# Minibinder variants against CheX

The target is the CheY-P phosphatase CheX.

Target sequence: MKAEYVNSFFQATRDVFRLMLDLDIERGTLALVEGMVGSKDANVILGVTGDLKGSILFSFPKAMTLEMIKIMCGMEMQVIDSFVSSALGEIANIIGGNALTLLASNNYICDIVPPQIFVGEYKSYSMANEKTLLLPLNTKIGTLDIYIFLKEK

Starting binder sequence: PSLLEQFKRSYNAFKRAFEDIGRKTTNPEVKDYVALAAEVLAFSKRAIERVEELLGDGGKDKAGIKDNETIARRSLILANVVYKLIQEVLANE

Structure prediction before any mutation:
Amino acid sequence: MKAEYVNSFFQATRDVFRLMLDLDIERGTLALVEGMVGSKDANVILGVTGDLKGSILFSFPKAMTLEMIKIMCGMEMQVIDSFVSSALGEIANIIGGNALTLLASNNYICDIVPPQIFVGEYKSYSMANEKTLLLPLNTKIGTLDIYIFLKEK
Amino acid sequence: PSLLEQFKRSYNAFKRAFEDIGRKTTNPEVKDYVALAAEVLAFSKRAIERVEELLGDGGKDKAGIKDNETIARRSLILANVVYKLIQEVLANE
Repeated sequence: MKAEYVNSFFQATRDVFRLMLDLDIERGTLALVEGMVGSKDANVILGVTGDLKGSILFSFPKAMTLEMIKIMCGMEMQVIDSFVSSALGEIANIIGGNALTLLASNNYICDIVPPQIFVGEYKSYSMANEKTLLLPLNTKIGTLDIYIFLKEK
Repeated sequence: PSLLEQFKRSYNAFKRAFEDIGRKTTNPEVKDYVALAAEVLAFSKRAIERVEELLGDGGKDKAGIKDNETIARRSLILANVVYKLIQEVLANE
């Protein structure tokens, strides 16, 4: 897993959070994980194809998710319904698109698959001998986790 | 076209689409989404109108223009989210 992949997704996430949510993010301690991936309350999976293949998992606490919607349109939601989860999917899709542009500037031409969204605890199991990077991102409204599982084609 | 004109075109396109869906549908879930869309679009409309006012007043309040352009962009993205949800419901009828 190259630092370029991690940096592209970090920068894309930071830029989208600043532009769309007026939130600064702080990069947490990068970790290498194997086996089962723990999730928070709302989870968005982006598939990546092309010069790189794999997936990106964005994992959000419930309170953070609901606050993000309040920031975007002033609505106070009480639960993660289809509107809230689809909005997270669109935010993740915008992050993914920006990250692909950054990857292209480093000569990785990729595409993203439409997001899959899961509310509640989601666990994924890394394949044997596969490495997944965990990047915690801290904001004033909570911490999201990004799991990066990408490899060269 | 200018960013303001792009926002107005997007707003008007969504408004027309949701009004048309609301007139034609008997599905209560779709009616609920149309009502949600109206609330999102009201938020968009207020932001777009504020940008227009500030530009018409000489454009000197650049922070206010930028803030309201951001609000308009966010809320129009959410209008598209509601539109996609409606299309998913209709596709399964």

All structures and all gains or losses in binding are computed rather than measured.

## V81F

If the starting binder, our first baseline, receives V81F, would you predict stronger or weaker binding?

Result: Weaker predicted binding. V81, on binder helix 3, sits against the target's F83, S86, A87 and E90. The variant cannot be placed reliably, perhaps because the ring is too bulky for this site.

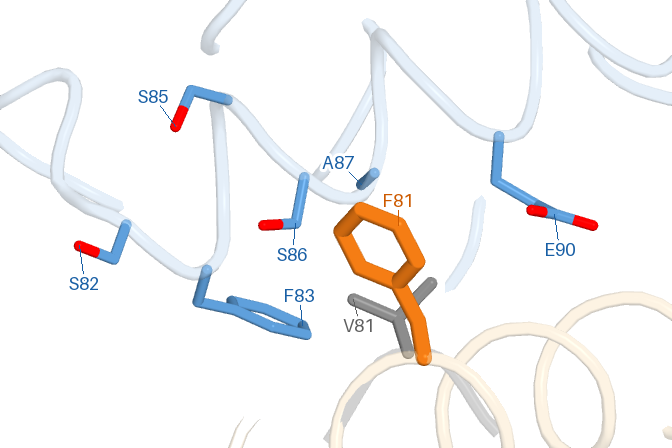
V81F overlaid on the baseline pose, with the old side chain gray, the new one orange and target residues, including F83, S86, A87 and E90, blue. Here and below, any dashes link polar atoms that lie close in one sampled model; the description keeps to bonds found in a majority of the models.

## R74V

If we swap in R74V, is the binder predicted to hold on any differently?

Result: Yes, its modelled hold weakens. R74, on binder helix 3, touches target M20 and M72 and hydrogen-bonds to the M20 backbone. Valine's side chain cannot form such a bond, which may explain why no dependable pose emerges.

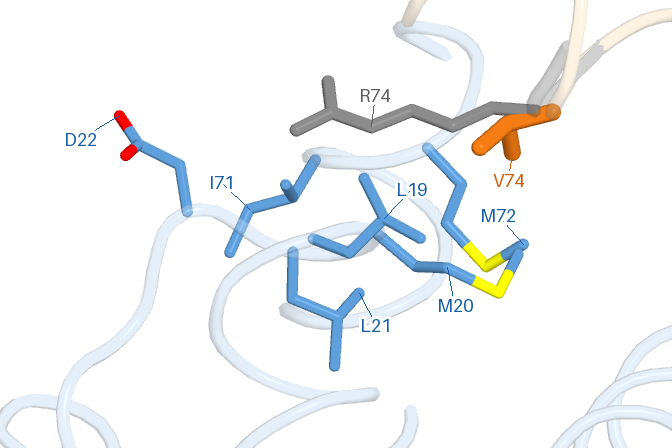
R74V overlaid on the baseline pose, near target M20 and M72.

## R74L

What is the expected binding outcome of R74L?

Result: Probably diminished binding. Leucine reaches further than valine, yet the binder's placement is again uncertain. Extra nonpolar bulk apparently cannot replace a polar contact with the target's M20 backbone.

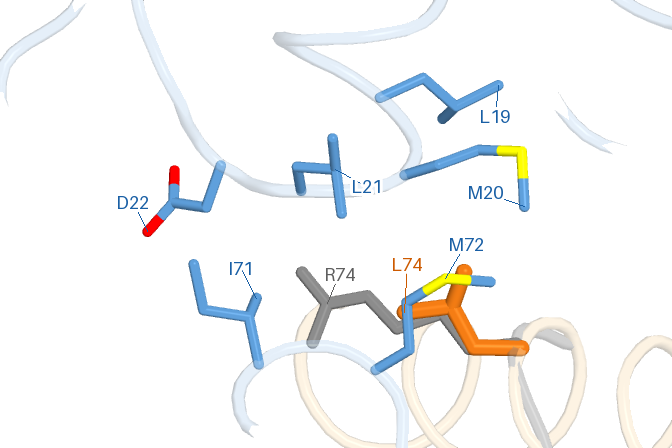
R74L overlaid on the baseline pose, near target M20 and M72.

## L36A

Could L36A cost the binder some of its grip?

Result: Yes, the predicted grip loosens. L36, on binder helix 2, rests against target M75 and F83. Alanine is probably too short to cover these hydrophobic side chains, though the variant's pose is too uncertain to confirm this.

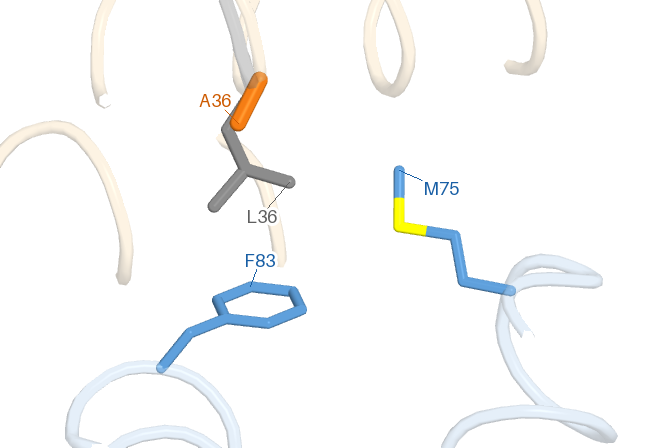
L36A overlaid on the baseline pose, beside target M75 and F83.

## R74S

Will the target be bound less tightly after R74S?

Result: No, it is predicted to be bound far more tightly. Serine keeps the hydrogen bond to the target's M20 backbone and the packing against M20 and M72. Binder V40 now meets target C73, and binder F43 meets M72, although binder L85 loses target S82 and binder D67 approaches the like-charged target D22.

A small polar residue may let the helices settle closer while preserving the bond. This variant becomes the baseline.

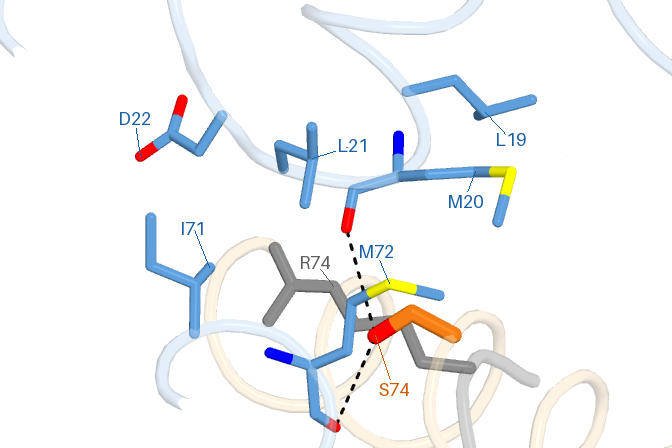
R74S beside target M20, D22 and M72.

## V81N

With V81N, would you expect a stronger or weaker binder?

Result: Far weaker, by prediction. Binder V81 fits against target F83, S86, A87 and E90, whereas asparagine yields no trustworthy pose. Burying its polar amide on this surface is probably costly.

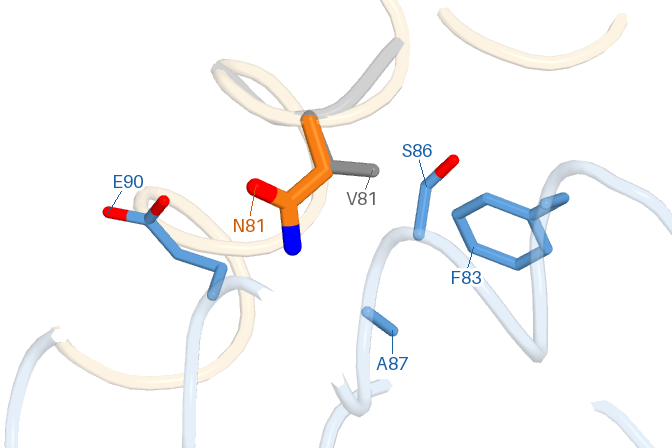
V81N overlaid on the baseline pose, among target F83, S86, A87 and E90.

## V40I

Does V40I change how the binder holds the target?

Result: Not really; the predicted hold is about the same. On binder helix 2, isoleucine keeps valine's contact with target C73 and also reaches F83. The added contact brings no clear benefit, so valine stays.

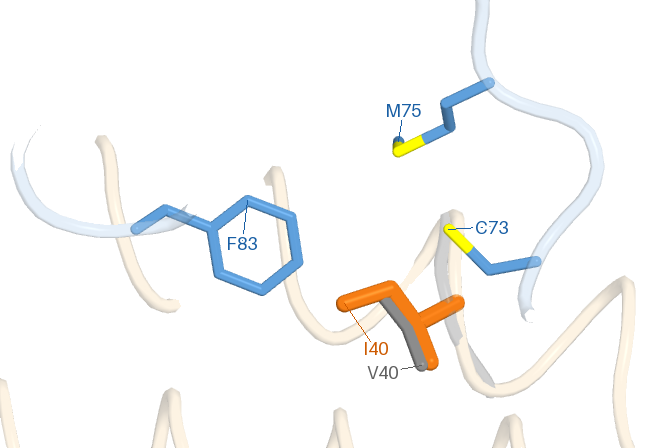
V40I beside target C73, M75 and F83.

## L85A

What binding outcome should we expect from L85A?

Result: Greatly diminished binding is predicted. L85, on binder helix 3, covers target F83 and S86. Alanine leaves the complex without a reliable arrangement, suggesting that leucine's hydrophobic reach matters.

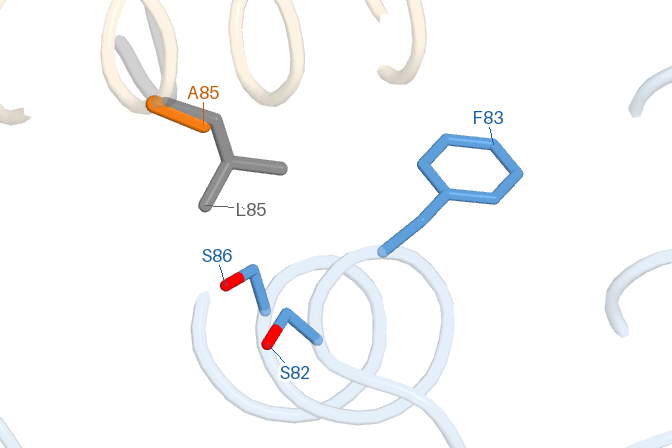
L85A overlaid on the baseline pose, near target S82, F83 and S86.

## D67T

Could D67T loosen the binder's grip?

Result: No, the computed grip tightens. D67, on binder helix 3, puts a negative charge near the target's D22. Neutral threonine only grazes that residue, so relief of repulsion is a likely cause. Binder L85 also regains target S82. D67T joins R74S in the baseline.

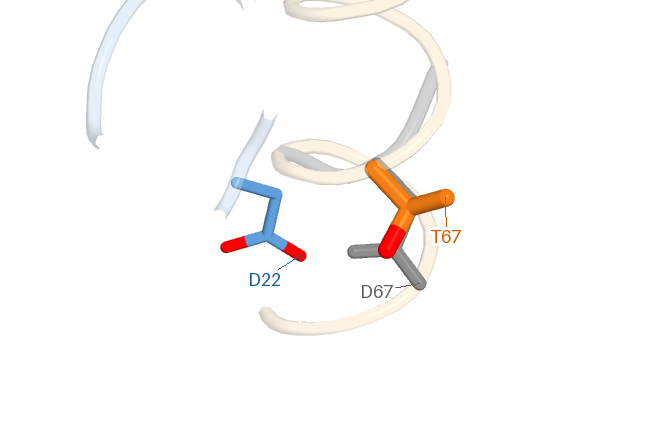
D67T beside target D22.

## V81I

Will the target be held less tightly after V81I?

Result: Yes, far less tightly in the prediction. Isoleucine retains valine's contacts with target F83, S86, A87 and E90, but binder L78 loses target A87 and binder L85 loses target S86. One extra carbon may be enough to prop these neighbours away from the surface.

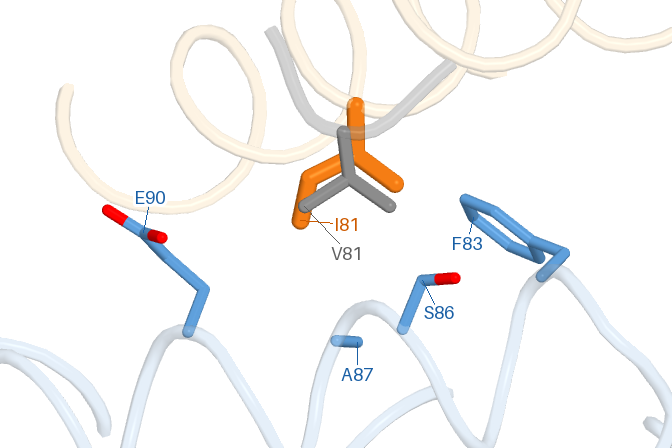
V81I among target F83, S86, A87 and E90.

## I71K

How does the binder edit I71K affect recognition of the target?

Result: Predicted recognition improves. The binder's I71, on helix 3, brushes the target's I71 and M72, while lysine brushes only M72. A backbone-to-backbone hydrogen bond appears between binder S75 and target M72. Lysine's own contacts do not explain the gain, which may be indirect. I71K is carried into the baseline.

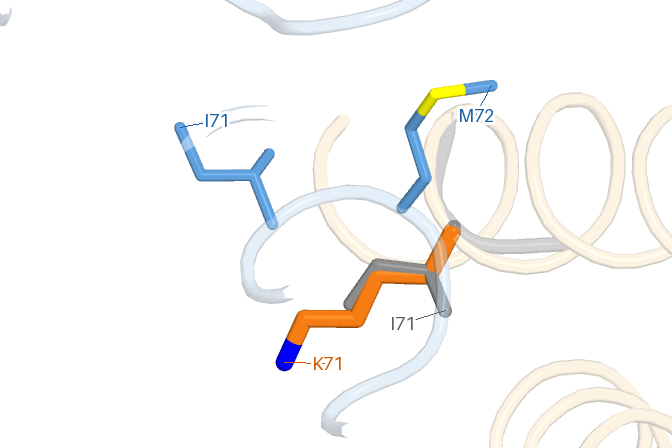
Binder edit I71K beside the target's I71 and M72.

## L78N

If L78N is made, would you predict a stronger or weaker binder?

Result: A much weaker one is predicted. L78, on binder helix 3, nestles among target M72, C73, F83 and A87. Asparagine gives no convincing pose, plausibly because its amide is a poor match for this nonpolar patch.

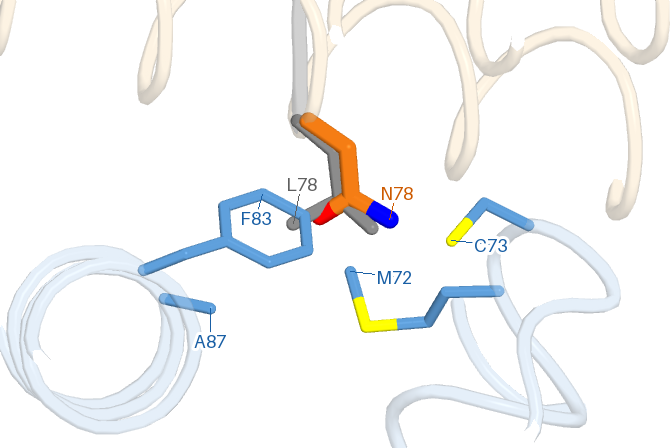
L78N overlaid on the baseline pose, among target M72, C73, F83 and A87.

## V81F on the updated baseline

If we swap in V81F now, does the binder hold on any differently?

Result: Yes, it loses much of its predicted hold. Binder V81 here touches target S86, A87 and E90, and phenylalanine again leaves the placement unresolved. The retained edits do not seem to make room for a ring.

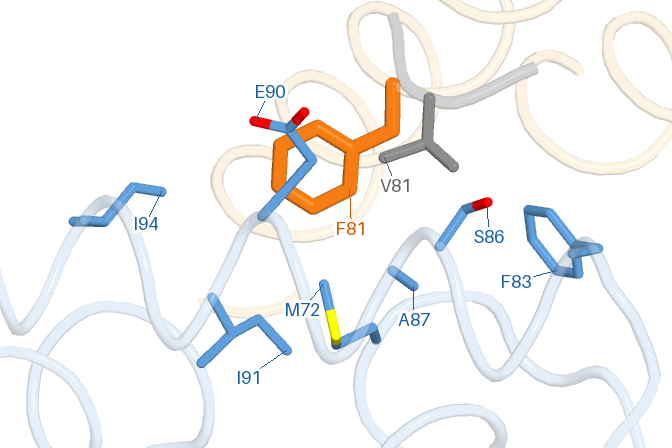
V81F near target F83, S86, A87, E90 and I94.

## T70I

What is the expected effect of T70I on binding?

Result: Probably unchanged binding. T70, on binder helix 3, lies against target M20 and L21. Isoleucine adds target L19 and D22, but the broader contact brings no evident advantage, and threonine stays.

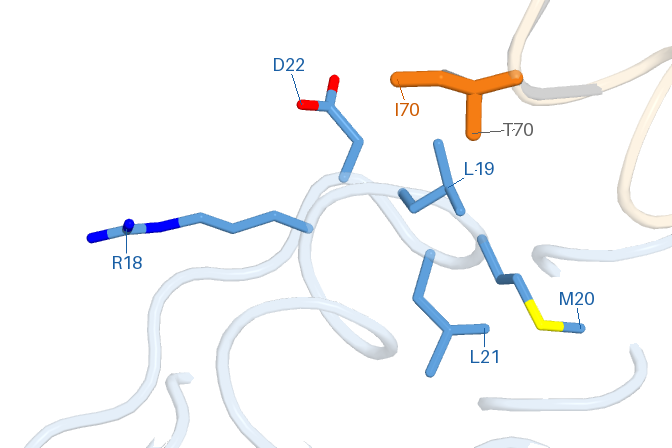
T70I beside target L19, M20, L21 and D22.

## E39Q

Could E39Q cost the binder any grip?

Result: No, the modelled grip stays much as before. On binder helix 2, glutamate and glutamine both lean on target M75, suggesting that the charge matters little. Binder R73 gains contact with target M20, but the edit is not kept.

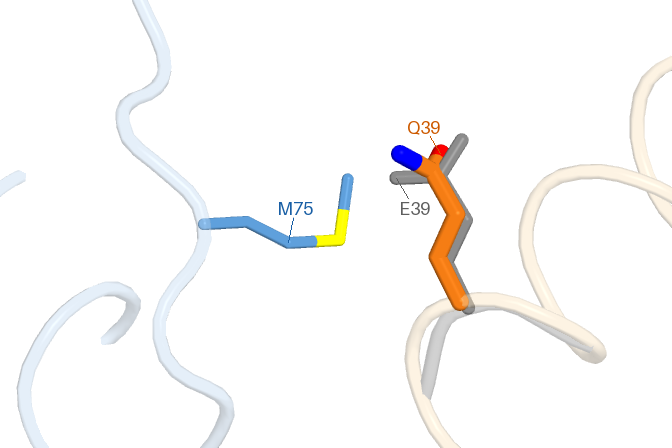
E39Q beside target M75.

## L85Y

Will binding be less tight after L85Y?

Result: Yes, it is predicted to be less tight. Binder L85 touches target S82, F83 and S86, whereas tyrosine finds no lasting contact, perhaps because its rigid ring fits poorly. A new hydrogen bond from binder Y33 to target S82 apparently does not compensate.

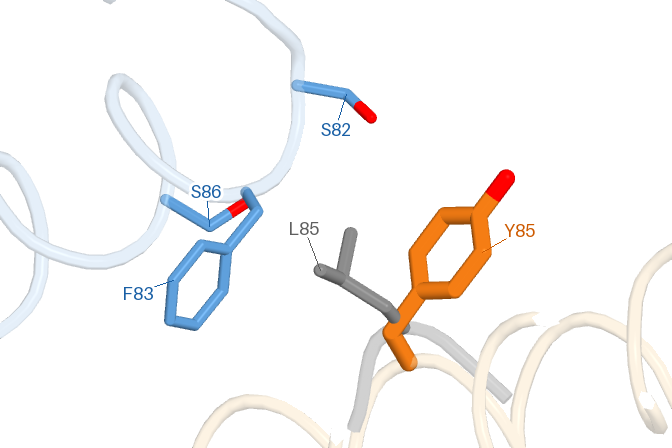
L85Y near target S82, F83 and S86.

## F43A

What does F43A do to recognition of the target?

Result: Computed recognition looks essentially the same. F43, on binder helix 2, spans target M72, C73 and G74. Alanine keeps only C73, and binder V40 loses its contact with that residue. This packing seems dispensable, though the baseline retains phenylalanine.

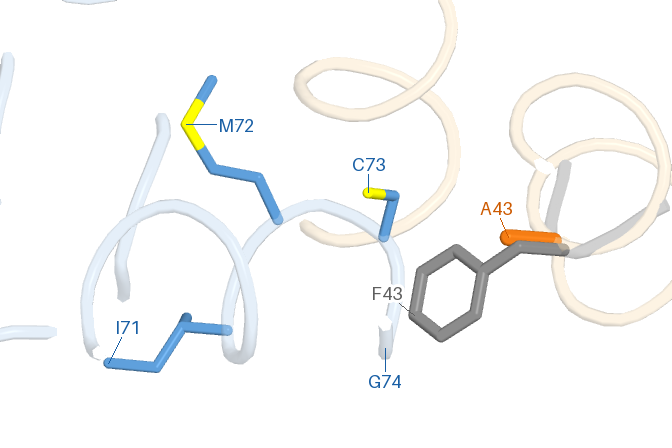
F43A beside target M72, C73 and G74.

## R73F

Would you expect R73F to make a stronger or weaker binder?

Result: Far weaker in the prediction. R73, on binder helix 3, rests on target L19, and phenylalanine touches both L19 and M20. These contacts do not account for the loss.

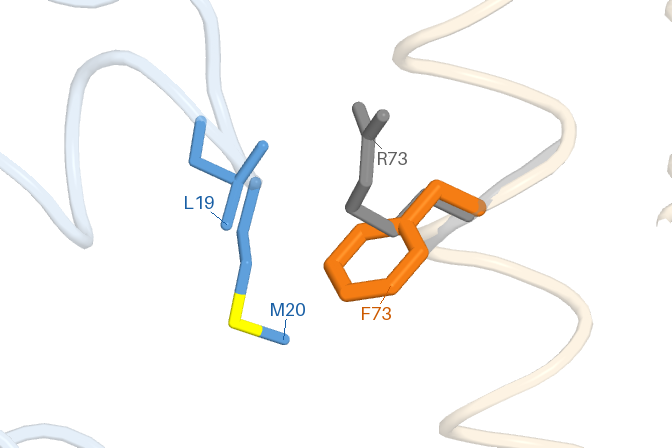
R73F beside target L19 and M20.

## The resulting design

The best design is D67T + I71K + R74S, predicted to bind far better than the start.

Final sequence: PSLLEQFKRSYNAFKRAFEDIGRKTTNPEVKDYVALAAEVLAFSKRAIERVEELLGDGGKDKAGIKTNETKARSSLILANVVYKLIQEVLANE

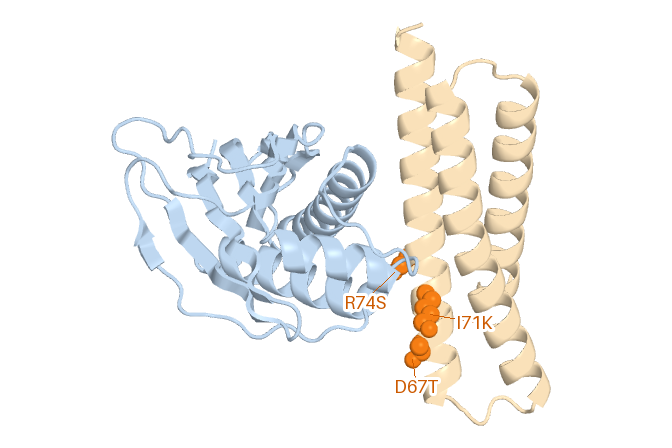
The final complex, with the target pale blue, the binder pale orange and the side chains that differ from the start as orange spheres.

## What CheX wants from a binder

The predictions favor closely fitted aliphatic side chains around the target's F83: leucine at binder positions 36, 78 and 85, and valine at 81. Avoid alanine at 36 or 85, asparagine at 78 or 81, and tyrosine at 85. Position 81 appears especially sensitive to size, since even isoleucine fares far worse.

Near the target's M20, they favor serine at binder position 74, which is small and can hydrogen-bond to the backbone, over arginine, valine or leucine. They also prefer neutral threonine to aspartate at binder position 67, facing target D22, along with lysine to isoleucine at binder position 71 and arginine to phenylalanine at 73.

The final model also packs binder I77 against target M20 and I94, and binder V82 against target F83, while binder K84 forms a salt bridge with target E90, though no variant tests these. Binder positions 39, 40, 43 and 70 tolerate the edits tried, and adding contacts alone does not ensure better predicted binding.